Redesigning a nanobody against a HicB family antitoxin

The target is a HicB family antitoxin from a type II toxin-antitoxin system in Sphingomonadales.

Target sequence, possibly a single domain: MLSYALRLSGRYDGMVIATIPDVPEARAIGRDDQEACEQALCALEAVLETYQAEGRAFPEPRATGSLTVTTTKYVTLAEA

Starting nanobody, numbered sequentially along the chain: QVQLQESGGGLVQAGGSLRLSCAASGSFSGIFLMGWYRQAPGKEREQVAGIFSRGSIDYADSVKGRFTISRDNDTVYLQMNSLKPEDTAVYYCAADLPGPGNGRILTRYWGQGTQVTVSS

Co-folded model of the target and the binder:
């Protein structure tokens, strides 16, 4: 399992934006917090797939917070 | 593919004004978010302002009251007033478009940047 801190915006125009500070390419939206979190997981996995295809190390999970997004698709790597 | 073409940068004295423009071109159905970022030498790139497709706007605290973002279709503008030397940076346009999946995952495109230099 691999986990990163997740940030949710306030609700504007009915949408919540989810961002992952340590994986800034992973950006998603949802109509509520639950959808935004679900879509953030999909965005994270899509971005990490490109890292893997390019042979890049995954970003270190340096940011902290009350919310996290966790993927089970990848073996957890030792942090640098 | 989306291309972002920036214009309007330059050299200006402190207290002056500049207007940046960024036009999106290419094949796309819509742009969820357009905005401006800046990067000063030796610093990380930071958000300056963003405008969403339905008109919601977000500004960095450091520019509130001085900068105004606006959008006309696929062109975004940044009116920069009361410029300070601290505003000196390369300004980048960014656009977030629906990417793979159900349109909830965004792909970000970047412009090449335009230099803004504010002399004291």

All structures and binding effects described here are computed predictions, and none has been measured.

The first step is F52→Y + D96→I. The binder's F52, in the CDR2 loop, rests against target I17, while D96, in CDR3, forms a salt bridge with target R27. This variant is predicted to bind far worse than the starting design, and it cannot be placed reliably on the target. Losing the charge pair is a likely cause, though the new hydroxyl at 52 may also matter. The starting design remains the incumbent, the best so far and the base for the next step.

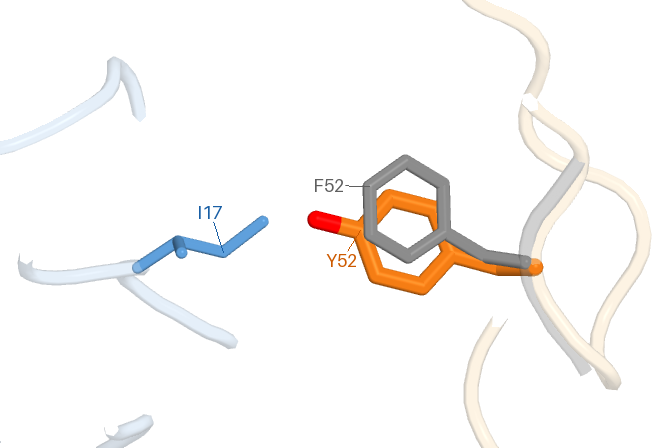
F52→Y near target I17, overlaid on the earlier pose, with the old side chain gray, the new one orange and the target blue. Each close-up shows one of several predicted models, with close polar atoms joined by dashes; only those that persist from model to model count as bonds in the text.

Next comes R54→K + R108→Q. In CDR2, R54 lies against target D13 and hydrogen bonds to its backbone. In CDR3, R108 presses on target R27, bringing two positive charges together. In the model, the variant engages the target more strongly than the incumbent does, and both replacements carry forward. K54 touches D13 and bonds to it through its own backbone, Q108 still meets R27, and binder F52 gains contact with D13. Relief of charge repulsion is a plausible reason, but neither replacement is tested alone.

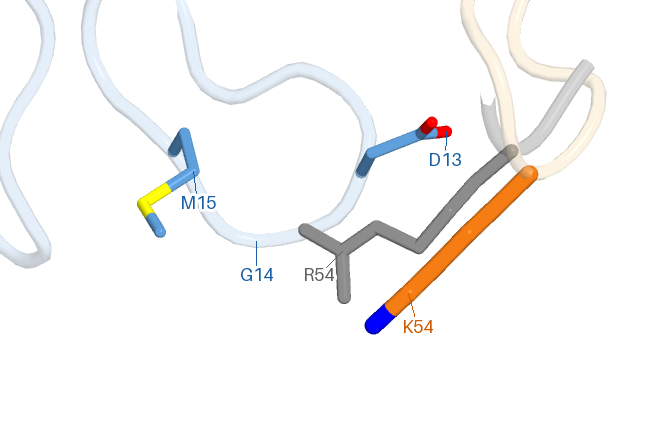
R54→K beside target D13, G14 and M15.

L33→V + N102→Y alters two light contacts: L33 in CDR1 grazes target I17 and R27, and N102 in CDR3 grazes target Q39. Interaction with the target is expected to be strongly disfavored. Neither new residue keeps a stable contact, and binder R104 stops packing against target E35. These positions may help arrange their loops despite touching so little.

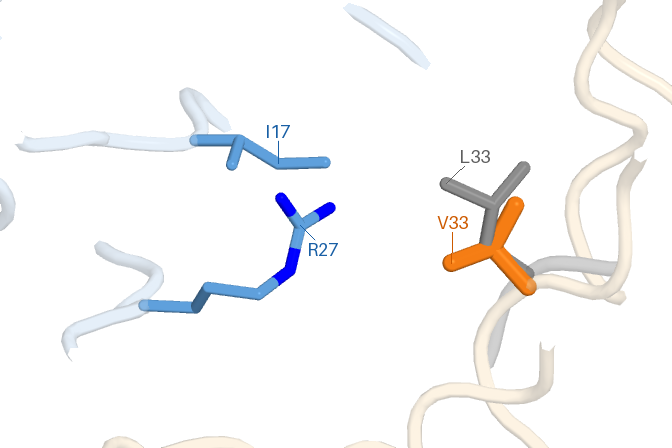
L33→V with target I17 and R27.

M34→V + R104→Y pairs a CDR1 residue that has no lasting target contact with a busy one in CDR3. R104 lies across target M15, I29, E35 and Q39, pairs backbones with I29 and forms a salt bridge with E35, though it sits near the target's positive R31. The variant is a worse predicted binder than the incumbent. Y104 keeps the backbone bond and most of the packing, and adds a hydrogen bond to R31. That may be too little to repay the lost salt bridge.

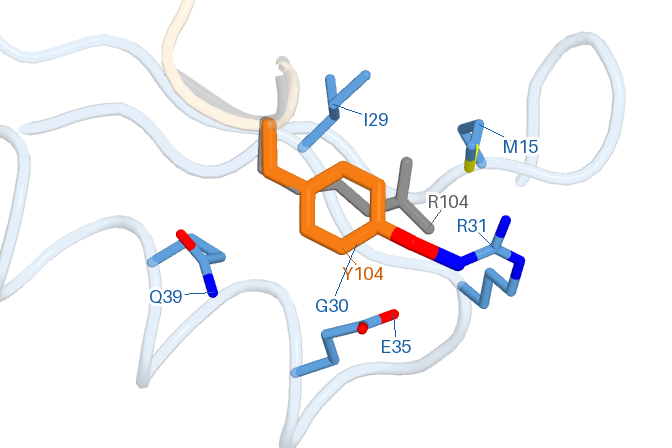
R104→Y among target M15, I29, R31, E35 and Q39.

M34→V + D58→S combines the same CDR1 replacement with one in CDR2, where D58 touches and hydrogen bonds to target Y12. Judged against the incumbent, the modelled hold is firmer, so both are kept. S58 stays against Y12 without the hydrogen bond, and V34 remains off the interface. The contacts do not explain the gain, although removing an acid from the loop facing target D13 could help. Since V34 is tolerated here, tyrosine looks the likelier culprit in the previous step.

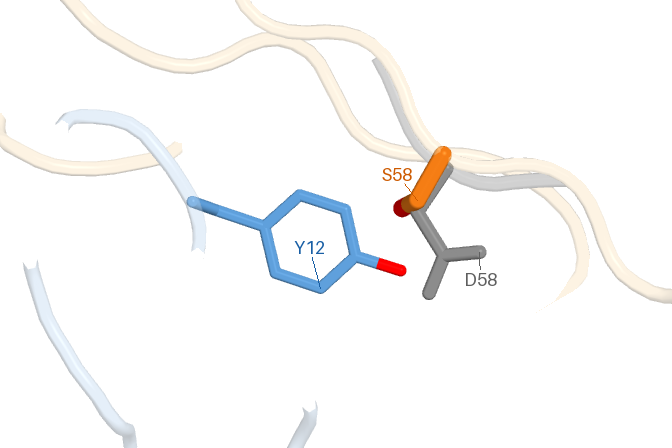
D58→S next to target Y12.

D96→R + L106→D changes two CDR3 partners of target R27. D96 supplies the salt bridge, while L106 pairs backbones with R27 and nestles against it and target I29. The variant is predicted to bind far worse, and no dependable complex emerges. Arginine at 96 would probably repel R27, and aspartate at 106 would put a charge where leucine offers nonpolar packing.

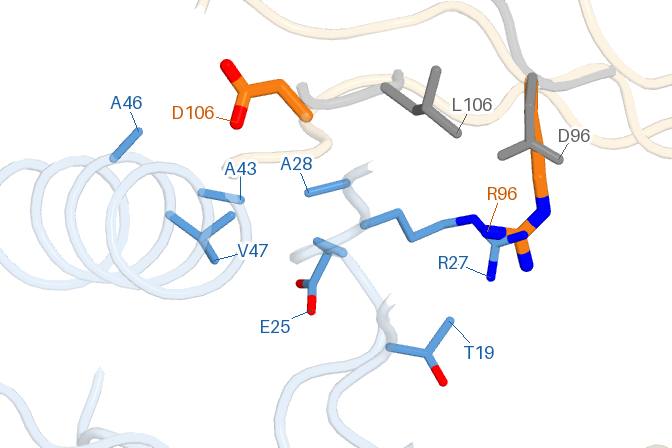
D96→R and L106→D overlaid on the earlier pose, near target residues including E25, R27 and A28.

F52→E + S56→Y moves to CDR2. F52 now contacts target Y12, D13 and I17, and S56 touches Y12 while hydrogen bonding with both the side chain and backbone of D13. In the prediction, this variant engages the target much less strongly than the incumbent. E52 only brushes target G10, Y12 and I17. Y56 still touches and bonds to D13, but the backbone bonds from binder positions 53, 54 and 56 disappear. An added acid and a bulky ring plausibly spoil the loop's close fit around that aspartate.

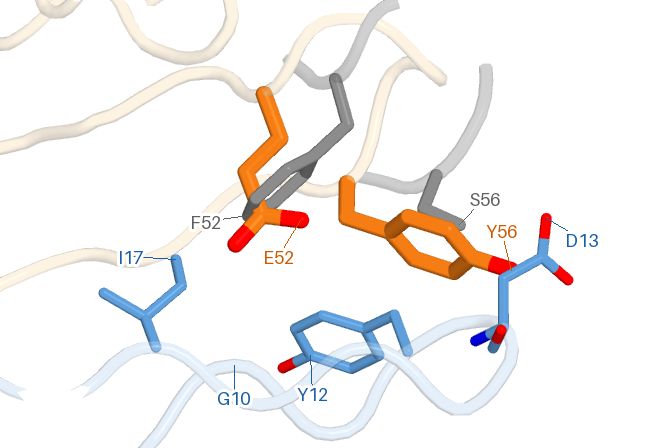
F52→E and S56→Y with target G10, Y12, D13 and I17.

D96→S + R104→G replaces the binder's salt bridge partners for target R27 and E35, respectively. Binding is expected to be heavily disfavored. S96 hardly reaches R27. G104 retains the backbone bond to target I29 and makes another to Q39, but has no side chain to pack with. Backbone bonds apparently cannot make up for the missing charge pairs and packing.

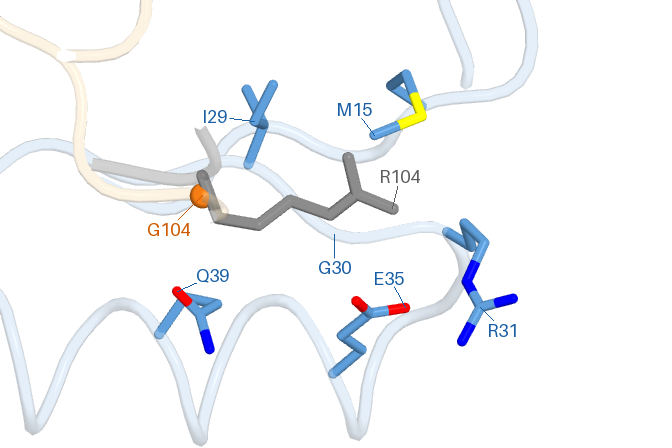
R104→G among target M15, I29, R31, E35 and Q39.

F52→K + D96→Y revisits the ring that lies on target Y12, D13 and I17 and the acid that pairs with target R27. The result is a much worse predicted binder than the incumbent, with no trustworthy placement. Lysine might seem a good match for D13, but any attraction is probably outweighed by losing the ring's packing, the salt bridge or both.

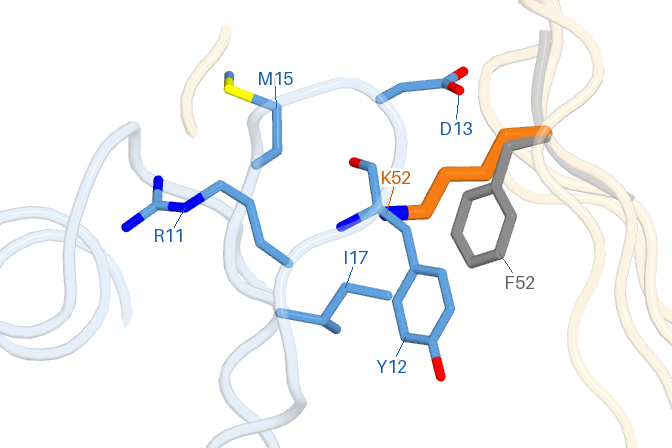
F52→K overlaid on the earlier pose, near target Y12, D13, M15 and I17.

In K54→R + R104→Y, the lysine against target D13 returns to arginine, and the arginine paired with target E35 becomes tyrosine. The computed hold is far looser than the incumbent's. R54 makes the same contacts as K54, whereas Y104 bonds to target R31 but gives up the salt bridge and the packing against target I29. Tyrosine has now fared poorly in two different pairings, suggesting that this site prefers a long, positive side chain.

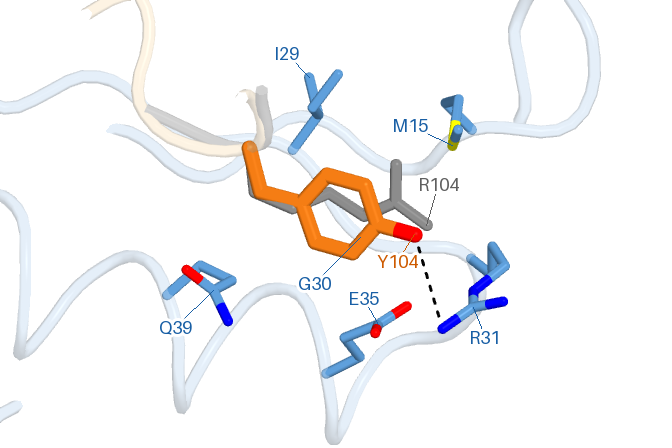
R104→Y beside target I29, R31, E35 and Q39.

F32→G + S56→K involves the CDR1 ring that covers target M15, I17 and I29, along with the serine bonded to target D13. The model has this variant binding far worse and leaves its position uncertain. Glycine would leave a hydrophobic patch uncovered, and lysine may be too long to reproduce serine's close hydrogen bonds.

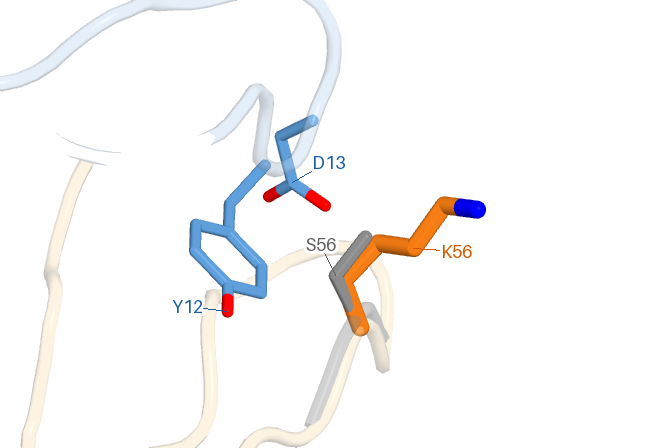
S56→K overlaid on the earlier pose, beside target Y12 and D13.

L33→Y + L106→K replaces two leucines, the first skimming target I17 and R27 and the second lying against target R27 and I29. Predicted engagement is much weaker than the incumbent's, without a convincing bound arrangement. Lysine would bring positive charge next to R27, while tyrosine may crowd the space around position 33.

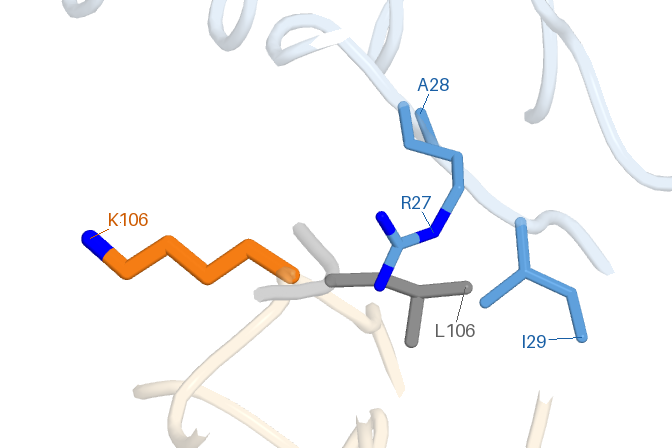
L106→K with target R27, A28 and I29.

L33→I + D96→Q swaps that lightly touching leucine for its isomer, and the partner of target R27 for a neutral amide. Interaction is expected to be sharply disfavored, and the new contacts cannot be read with confidence. Glutamine can form hydrogen bonds but cannot balance arginine's charge. Every replacement of D96 so far removes the acid and accompanies a large loss, which points to the salt bridge.

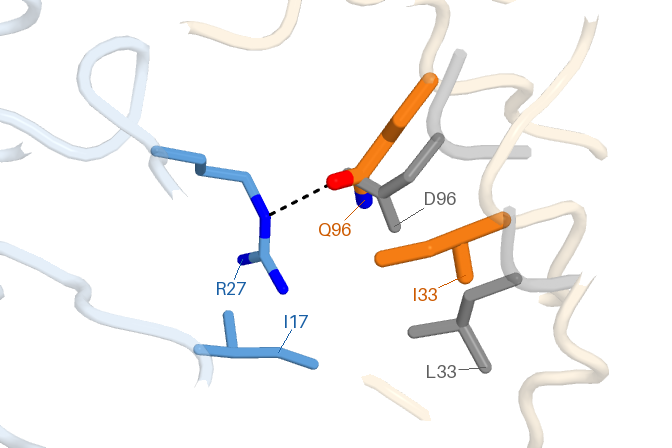
L33→I and D96→Q near target I17 and R27.

L33→I + G55→A repeats the isomer swap and adds a methyl group to a CDR2 glycine that just reaches target D13. This is a far worse predicted binder than the incumbent. I33 settles against target Y12 and I17, but binder F32 and F52 both lose I17, F32 also loses target M15, and A55 makes no lasting contact. Isoleucine may displace the rings, or alanine may resist a backbone turn that glycine allows.

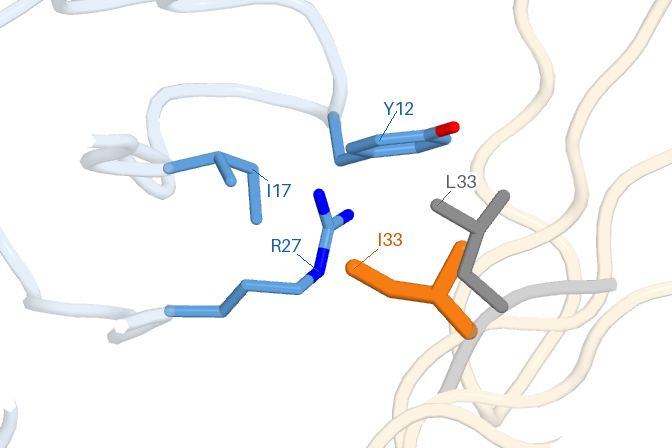
L33→I with target Y12, I17 and R27.

K54→E + S56→G changes two CDR2 residues that hydrogen bond to target D13. Against the incumbent, the modelled grip is much looser, and no clear binding position is found. Glutamate probably repels D13, while glycine removes serine's hydroxyl and may leave the loop too flexible.

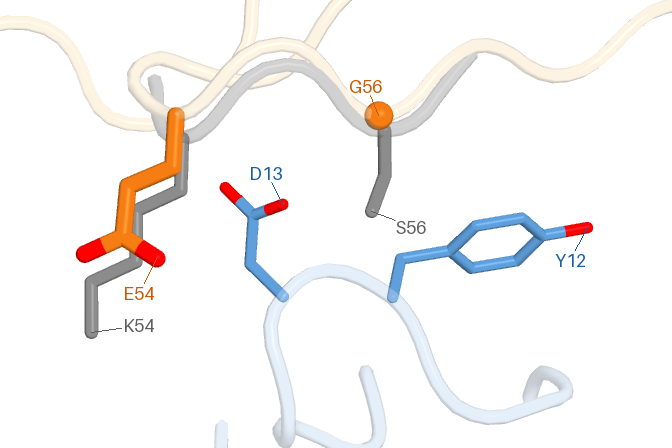
K54→E and S56→G overlaid on the earlier pose, beside target Y12 and D13.

G55→N + N102→L acts on two glancing contacts, G55 with target D13 and N102 with target Q39. The variant is predicted to bind far worse and has no reliable docked structure. Such faint contacts do not explain so large a drop, though altered loop shapes could.

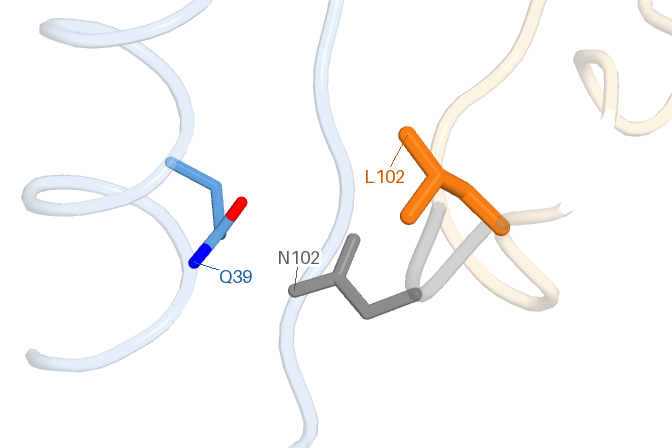
N102→L overlaid on the earlier pose, next to target Q39.

P98→K + G103→R puts two positive side chains into CDR3, where P98 has no consistent target contact and G103 only skims target I29. In the model, the variant engages the target more strongly, and it becomes the incumbent. K98 and R103 each merely graze I29, so direct contacts offer little explanation. A change in the loop's preferred shape or overall charge may be responsible.

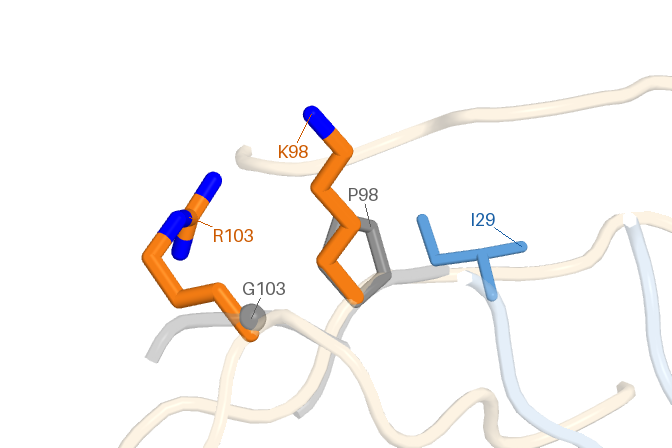
P98→K and G103→R near target I29.

K54→T + L106→R replaces the lysine resting on target D13 and the leucine tucked against target R27 and I29. Binding is expected to be strongly disfavored, with the binder's placement left in doubt. Arginine at 106 would face another arginine. Since variants with aspartate or lysine there also fare badly, the site probably wants a nonpolar residue, although T54 could share the blame.

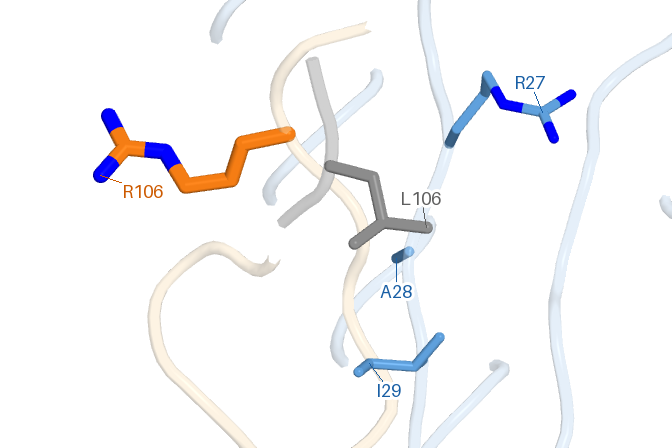
L106→R overlaid on the earlier pose, with target R27, A28 and I29.

L33→F + S56→K enlarges both the leucine that now grazes only target I17 and the serine that touches target Y12 and bonds to D13. The variant is a much worse predicted binder than the incumbent. F33 finds no stable contact. K56 still touches Y12 but makes none of the hydrogen bonds to D13, and binder S58 loses Y12. Close fit around D13 seems to matter more than an opposite charge.

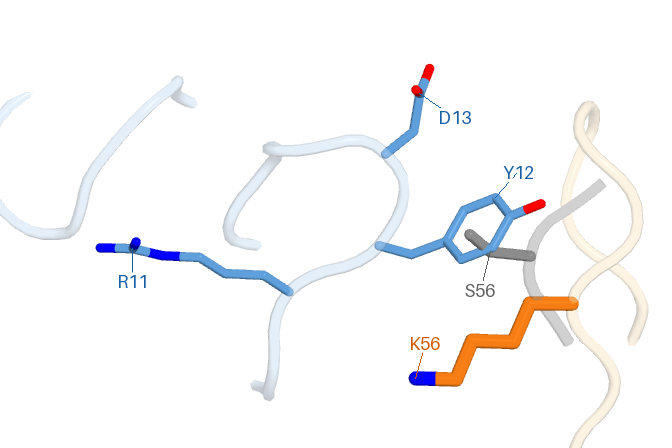
S56→K beside target R11, Y12 and D13.

The best design overall carries M34→V + R54→K + D58→S + P98→K + G103→R + R108→Q, and is predicted to bind far better than the starting nanobody.

Final sequence: QVQLQESGGGLVQAGGSLRLSCAASGSFSGIFLVGWYRQAPGKEREQVAGIFSKGSISYADSVKGRFTISRDNDTVYLQMNSLKPEDTAVYYCAADLKGPGNRRILTQYWGQGTQVTVSS

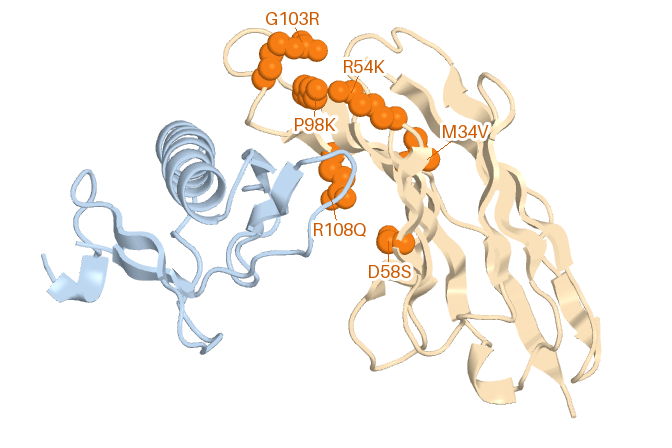
The final complex, with the target pale blue, the binder pale orange and the side chains that differ from the start as orange spheres.

Because replacements come in pairs, preferences at single positions are inferences. The predictions favor phenylalanines at binder positions 32 and 52, which together cover target Y12, M15, I17 and I29. Around target D13, they favor a snug CDR2 with backbone bonds from S53 and K54, glycine at 55 and a small hydroxyl side chain at 56, followed by a neutral S58 against target Y12.

In CDR3, the predictions favor surrounding target R27 with an acid at 96, a nonpolar leucine at 106 and a neutral glutamine at 108. Arginine at 104 pairs with target E35, I105 covers target C42 and A43, and N102 hydrogen bonds to target Q39, while the backbones of 104 and 106 pair with the target's strand at I29 and R27. The changes to avoid are those that break either salt bridge, remove the rings, put a charge at 106, or bring acid or bulk close to target D13. The predictions also favor leaving binder L33, G55 and N102 alone, however modest their contacts look.